User: Which surface does this minibinder cover on its target, an SH3 domain-containing protein from Bauldia?

Target: MIRSATIAALMVAGLAVPALADQTRTAVTDGLFVNIRSGPGMKYEPICLAWPNVRFEVETCDGNWCLAHYLQSEGWMSRKHIVFQD

Starting binder: SEREELLEELEREQEELRRAIREFLEGEELDEEIVEEIERKLERISELLNRLGINDEEILIEFSEAYIKVMRKVKRLRAAQ

Predicted complex (target, then binder):
Amino acid sequence: MIRSATIAALMVAGLAVPALADQTRTAVTDGLFVNIRSGPGMKYEPICLAWPNVRFEVETCDGNWCLAHYLQSEGWMSRKHIVFQD
Amino acid sequence: SEREELLEELEREQEELRRAIREFLEGEELDEEIVEEIERKLERISELLNRLGINDEEILIEFSEAYIKVMRKVKRLRAAQ
Repeated sequence: MIRSATIAALMVAGLAVPALADQTRTAVTDGLFVNIRSGPGMKYEPICLAWPNVRFEVETCDGNWCLAHYLQSEGWMSRKHIVFQD
Repeated sequence: SEREELLEELEREQEELRRAIREFLEGEELDEEIVEEIERKLERISELLNRLGINDEEILIEFSEAYIKVMRKVKRLRAAQ
């Protein structure tokens, strides 16, 4: 009958959790390689390639374009190629 | 074992992909057969990573950066034609 909640240790540490993790949605690419672009639109140059079925965090979407934090990169991906995991 | 065979294939495909990318980027012509090979190997590596359950960010980053360079060169060469 042991239960051991170390909750007191988390009350301040919880406030130190990165805000990005608290405000983002987890998503995956939809089984295709997807361009990550420097801005929200086809006119912006690709800056990275997202691999199929890889998890990443979406900060916000502006219409059909979402700002993703993908591995070491931050950039815009078409919403059509994103599957949210919420 | 099947896992060992897939791991060996993954290593071989990566090395062959690095060679194909280097050959394309060092060349002076738009060799579409090499570009197609690069894309096929990216797809095969993606499949192998998935089957093996490997989440190796370094592999993903290396080839994402390299592919962007390849596609920028393709765009430049096509515009020059």

Expert: Its second and third helices cover the target's I47 to L49 strand and nearby loop residues, including F33, E45, P46, W51, L71 and Q72. The structures and binding changes are all computed predictions, not measurements.

User: Binder S64 touches target L49 and hydrogen-bonds to its backbone and to target W51. Would I regret ordering S64A?

Expert: Probably; predicted binding gets far worse. The mutant has no reliable placement on the target. Alanine may fit poorly against the polar backbone, having a side chain but no hydroxyl.

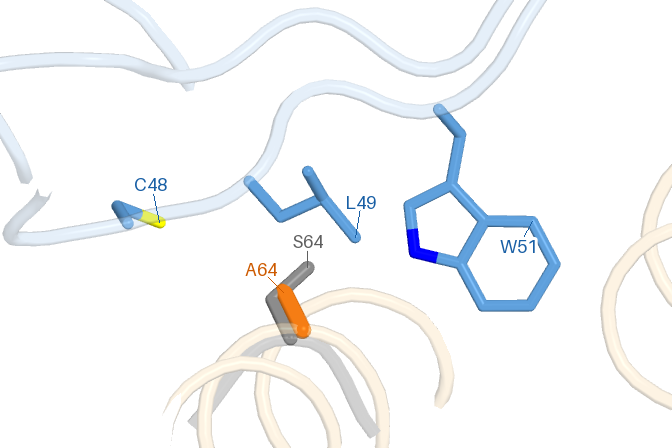
S64A is shown by target C48, L49 and W51, with the old side chain gray, the new one orange and target residues blue. In every panel, a dashed line is a polar contact in that particular model; the description keeps to bonds found in a majority of the models.

User: Binder R72 hydrogen-bonds to the backbone of target P46. Is binding better after R72W, or not?

Expert: It is predicted to be much worse. Tryptophan gives up that bond and rests against target E45, where a bulky ring probably suits the acidic surroundings poorly.

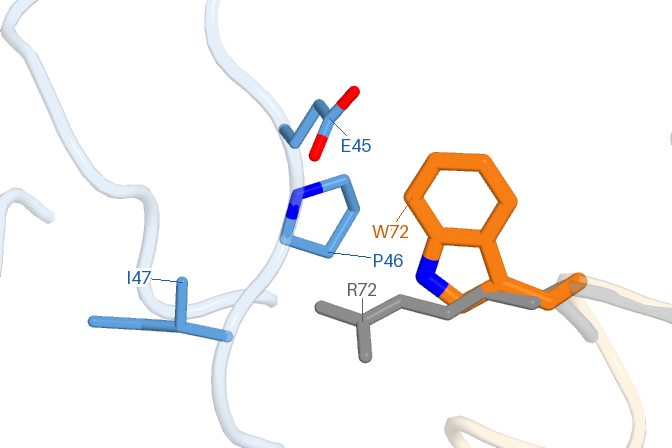
R72W is shown with target E45, P46 and I47.

User: Binder I61 lies against target Q72. Does I61H bind more tightly or more loosely than the baseline, the best design so far?

Expert: Far more loosely, in the prediction. Histidine only grazes target L71, which binder L60 stops touching. A polar ring seems to disrupt the packing here.

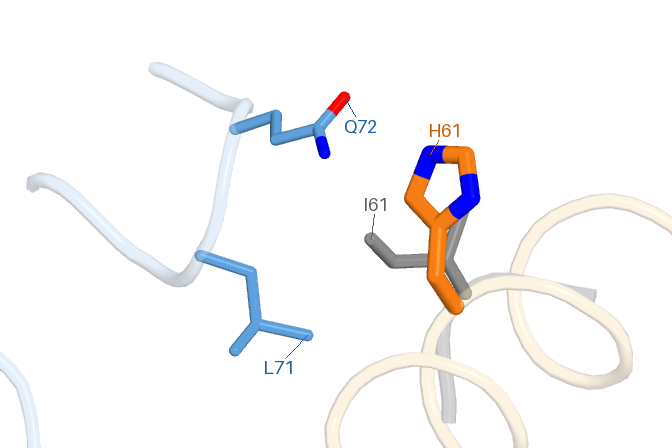
I61H is shown with target L71 and Q72.

User: Binder I45 touches target W51. Is I45F a mutation I'd regret?

Expert: Probably; computed binding falls sharply. Phenylalanine still meets W51, but target L71 now touches binder I61 instead of L60, suggesting that the extra bulk shifts the binder.

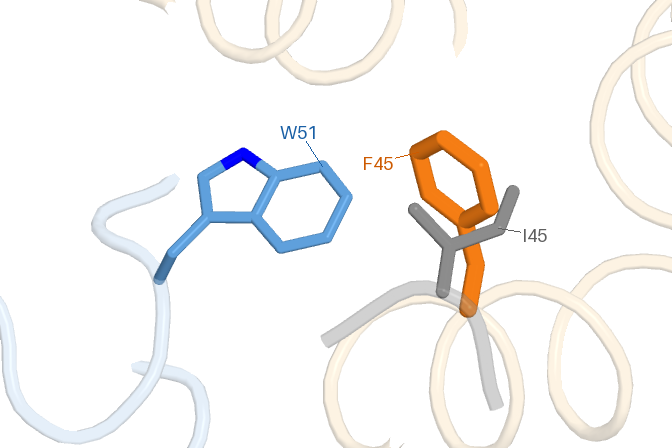
I45F is shown with target W51.

User: Binder I68 sits on target P46, I47 and C48. Does I68M improve binding, or not?

Expert: No, it is predicted to be far worse. Methionine reaches the same residues, but binder S64 loses its packing against target L49. Isoleucine's compact, branched shape may seat the helix better.

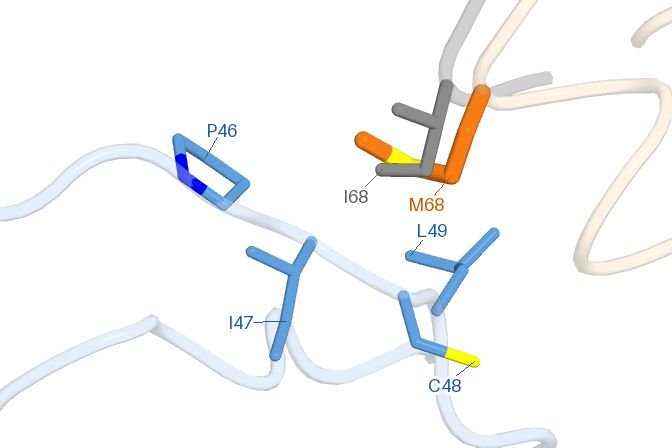
I68M is shown with target P46 through L49.

User: Binder K75 forms a salt bridge with target E45. Is the K75V mutant tighter or looser?

Expert: Looser, as modelled. Valine makes no lasting target contact, and the missing charge pair is the likely cost.

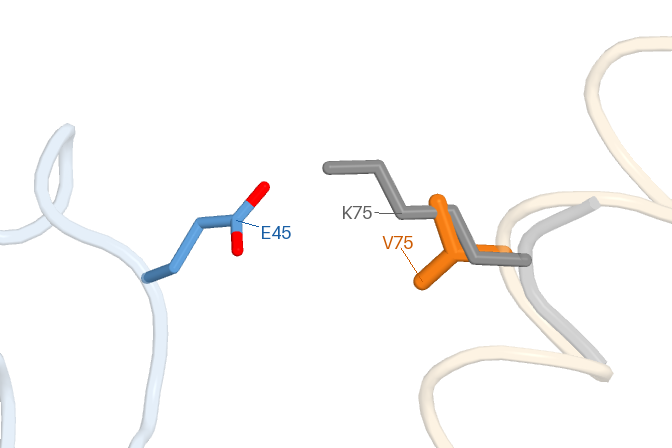
K75V is shown with target E45.

User: Would I regret replacing that same salt-bridging lysine through K75H?

Expert: Probably; expected binding drops. Histidine finds no steady partner. Binder R72 pairs with target E45 instead, but apparently cannot make up for the lysine.

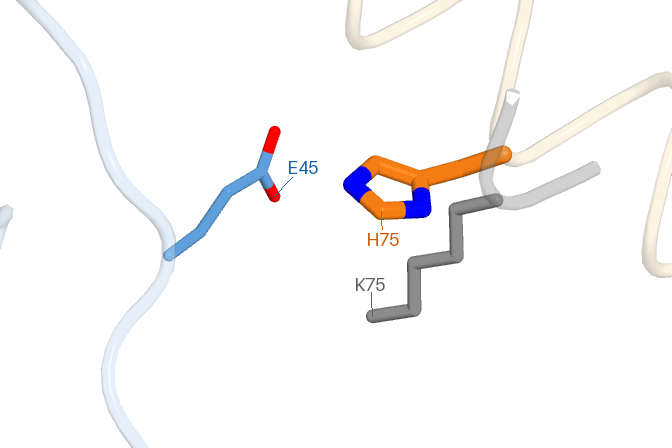
K75H is shown with target E45.

User: Binder L42 touches target F33 and W51, and binder Y67 touches target L49. Is binding better after L42I with Y67Q?

Expert: No, the prediction is much worse, with no dependable bound arrangement. Either reshaping the leucine or removing the aromatic ring could spoil hydrophobic packing, and their effects cannot be separated.

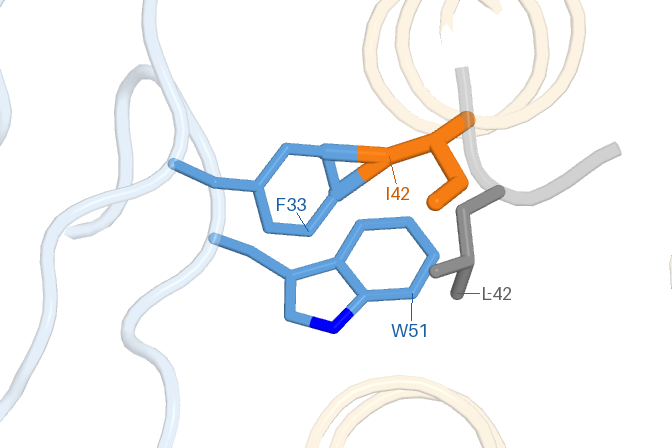
L42I is shown with target F33 and W51.

User: Binder F63 leans on target W51. Does F63M tighten or loosen binding?

Expert: It is predicted to loosen it greatly, leaving the binder's position uncertain. Flexible methionine may be unable to replace a broad ring beside the tryptophan.

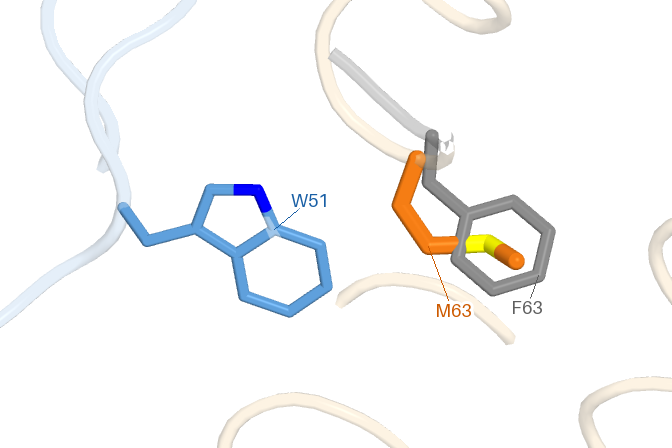
F63M is laid onto the earlier design's pose, beside target W51.

User: Binder E65 has no steady contact with the target. Would I regret ordering E65D?

Expert: No, predicted binding improves, and E65D joins the baseline. The shorter aspartate has no steady contact either, so the contacts don't explain the gain.

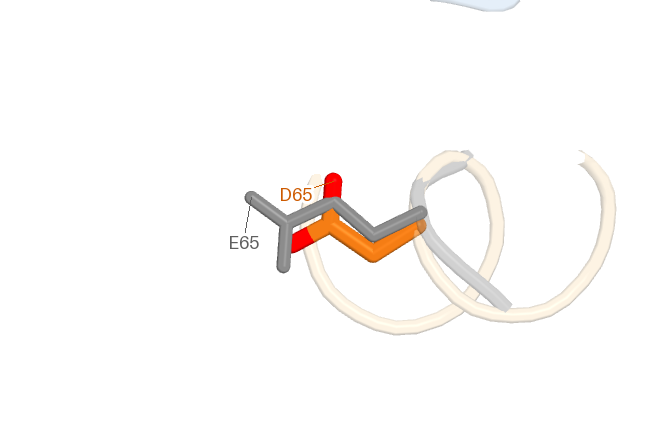
E65D is shown with no target residue close enough to draw.

User: Binder I59 just brushes target W51. Is binding better after I59V, or not?

Expert: Better, by the prediction, so I59V is kept alongside E65D. Valine makes no consistent target contact. Trimming the side chain might let its neighbours settle, though that is speculation.

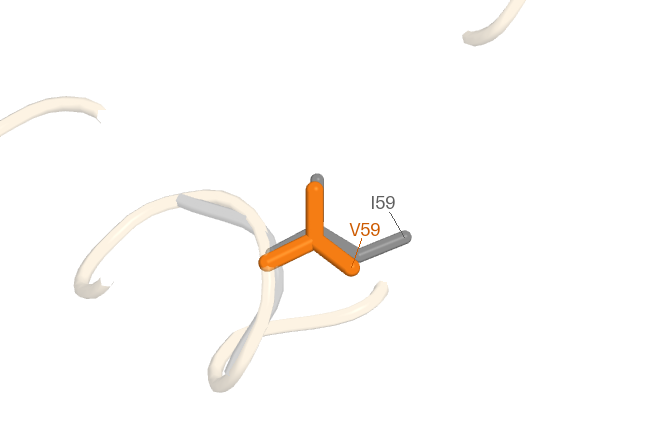
I59V is shown with no target residue near enough to include.

User: In this baseline, binder S64 still touches target L49 and bonds to its backbone, but lacks the bond to target W51. Is S64G tighter or looser?

Expert: Neither; modelled binding is about the same, and serine stays. Glycine only skims target L49 and W51, so the hydroxyl looks dispensable here. Glycine may allow a close approach that alanine hinders, although those mutants come from different baselines.

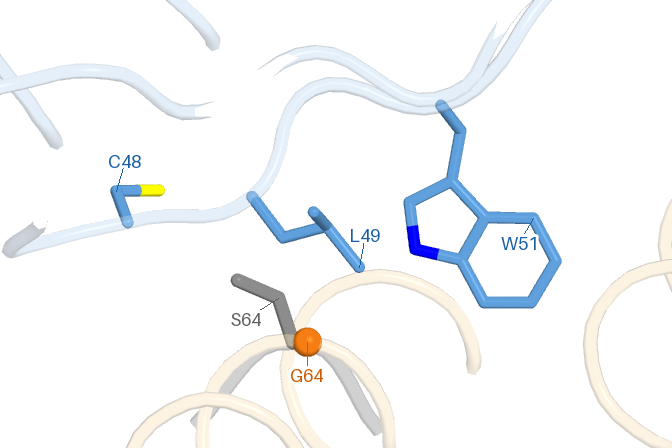
S64G is shown with target C48, L49 and W51.

User: Returning to binder F63, against target W51, is F63I an order I'd regret?

Expert: Probably; binding is predicted to be far weaker, and no trustworthy pose emerges. Taken with methionine, this suggests that the position needs the ring's shape as well as hydrophobicity.

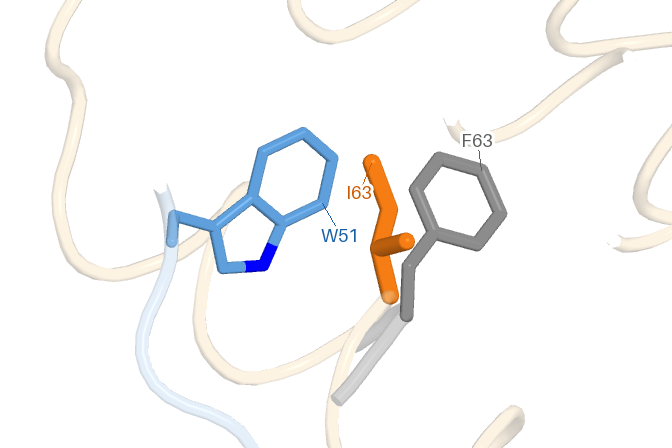
F63I is laid onto the earlier design's pose, beside target W51.

User: Binder E39 has no stable target contact, while the binder's own L49 touches target W51. Is binding better after E39I with L49M?

Expert: Yes, computed binding improves, and both enter the baseline. I39 has no stable contact either, and M49 only brushes W51. The contacts offer no clear explanation, and neither mutation can be credited alone.

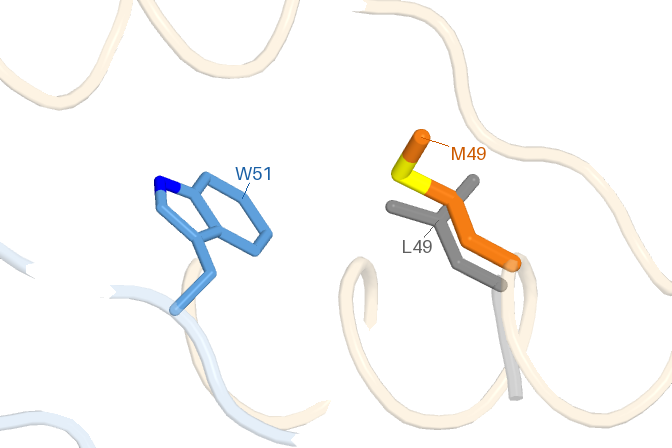
Binder L49M is shown with target W51.

User: Binder R72 still bonds to the backbone of target P46. Does R72K bind more tightly or more loosely?

Expert: It is expected to bind about as well, and arginine stays. Lysine holds no steady contact, so that bond seems to matter little. The tryptophan's penalty more likely comes from bulk or lost charge.

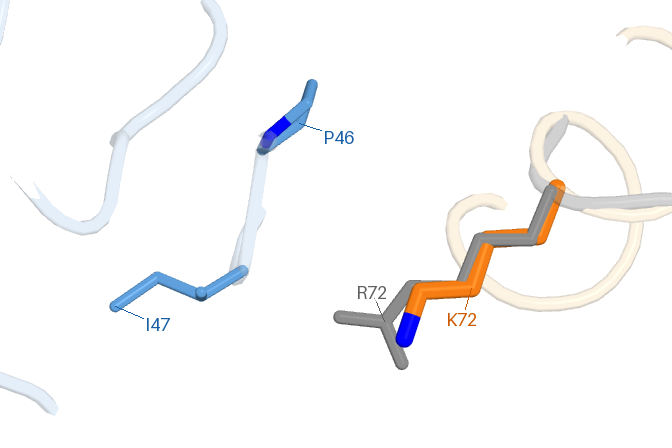
R72K is shown with target P46 and I47.

User: Binder I68 covers target P46 to C48, and binder K75 pairs with target E45. Would I regret I68Y with K75N?

Expert: Probably; predicted binding is much worse. Tyrosine touches target P46, C48 and L49 and hydrogen-bonds to target N35 and the C48 backbone. But asparagine loses the salt bridge, binder S64 its packing against target L49, and binder R72 its backbone bond. Both positions are sensitive in the single mutants, so either could contribute.

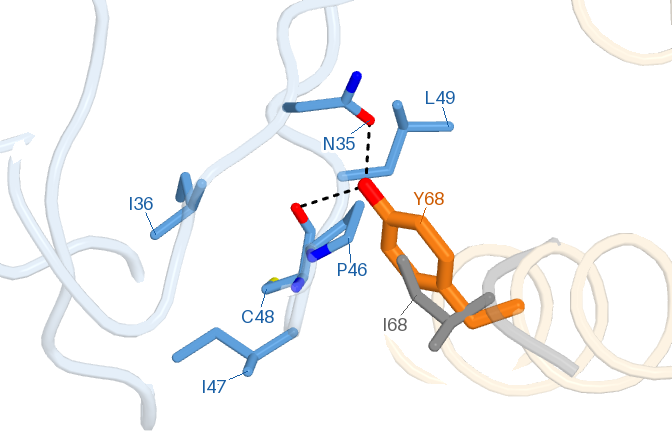
I68Y is shown with target N35, I36 and P46 through L49.

User: Binder I45 rests against target W51. Is binding better after I45T, or not?

Expert: Not better; the prediction is about unchanged, so isoleucine stays. Threonine keeps the contact, and binder M49 now settles against W51 too. Given the phenylalanine result, size seems to matter more here than strict hydrophobicity.

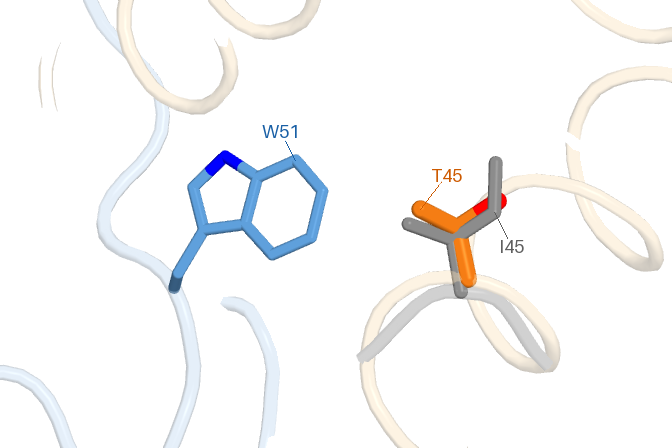
I45T is shown with target W51.

User: Binder L60 touches target W51, V54 and L71, with its backbone hydrogen-bonded to W51. Binder S64 touches and bonds to target L49. Is L60K with S64N tighter or looser?

Expert: Far looser, as predicted. Lysine keeps only the packing against W51, while asparagine retains serine's contacts and adds a bond to W51. Binder S46 gains contact with target P52, and binder Y67 bonds to target N35, but binder I61 and R72 lose their partners. Putting a charge in leucine's hydrophobic site is a plausible cause, though the larger asparagine may share the blame.

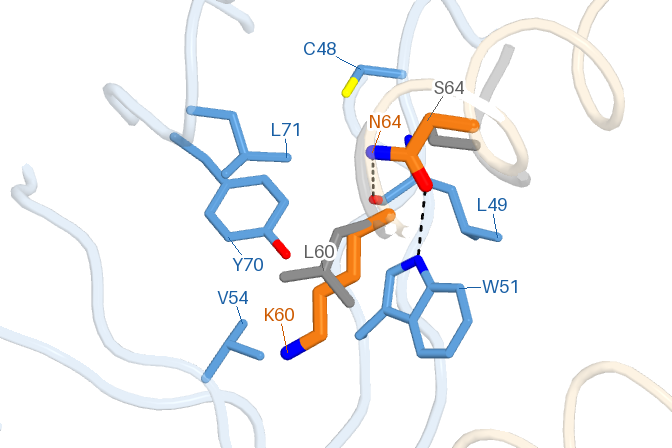
L60K and S64N are shown with target C48, L49, W51, V54, Y70 and L71.

User: Which design is best overall?

Expert: The one carrying E39I, L49M, I59V and E65D, which has a confidently modelled interface and is predicted to bind far better than the start.

Final binder: SEREELLEELEREQEELRRAIREFLEGEELDEEIVEEIIRKLERISELMNRLGINDEEVLIEFSDAYIKVMRKVKRLRAAQ

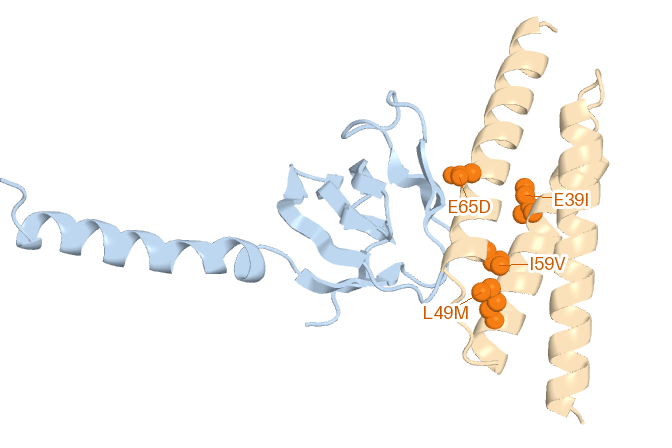
The final complex is shown with the target pale blue, the binder pale orange and the side chains that differ from the start as orange spheres.

User: What does this target want from a binder?

Expert: The predictions favor a fitted hydrophobic surround for target W51. On the binder, that means phenylalanine at 63, a modest side chain such as isoleucine or threonine at 45, and probably leucines at 42 and 60, though those two change only in double mutants.

Along the target's strand, they favor serine or glycine at binder position 64, isoleucine at 68 and possibly tyrosine at 67. At the edges, they favor binder I61 against target Q72, arginine or lysine at 72, and lysine at 75 to pair with target E45.

They disfavor large rings at 45 and 72, histidine at 61, alanine at 64, methionine at 68, and losing the ring at 63 or the charge at 75. Extra hydrogen bonds do not guarantee improvement. The predicted gains come from mutations at or beyond the rim of the interface that leave its central side chains in place.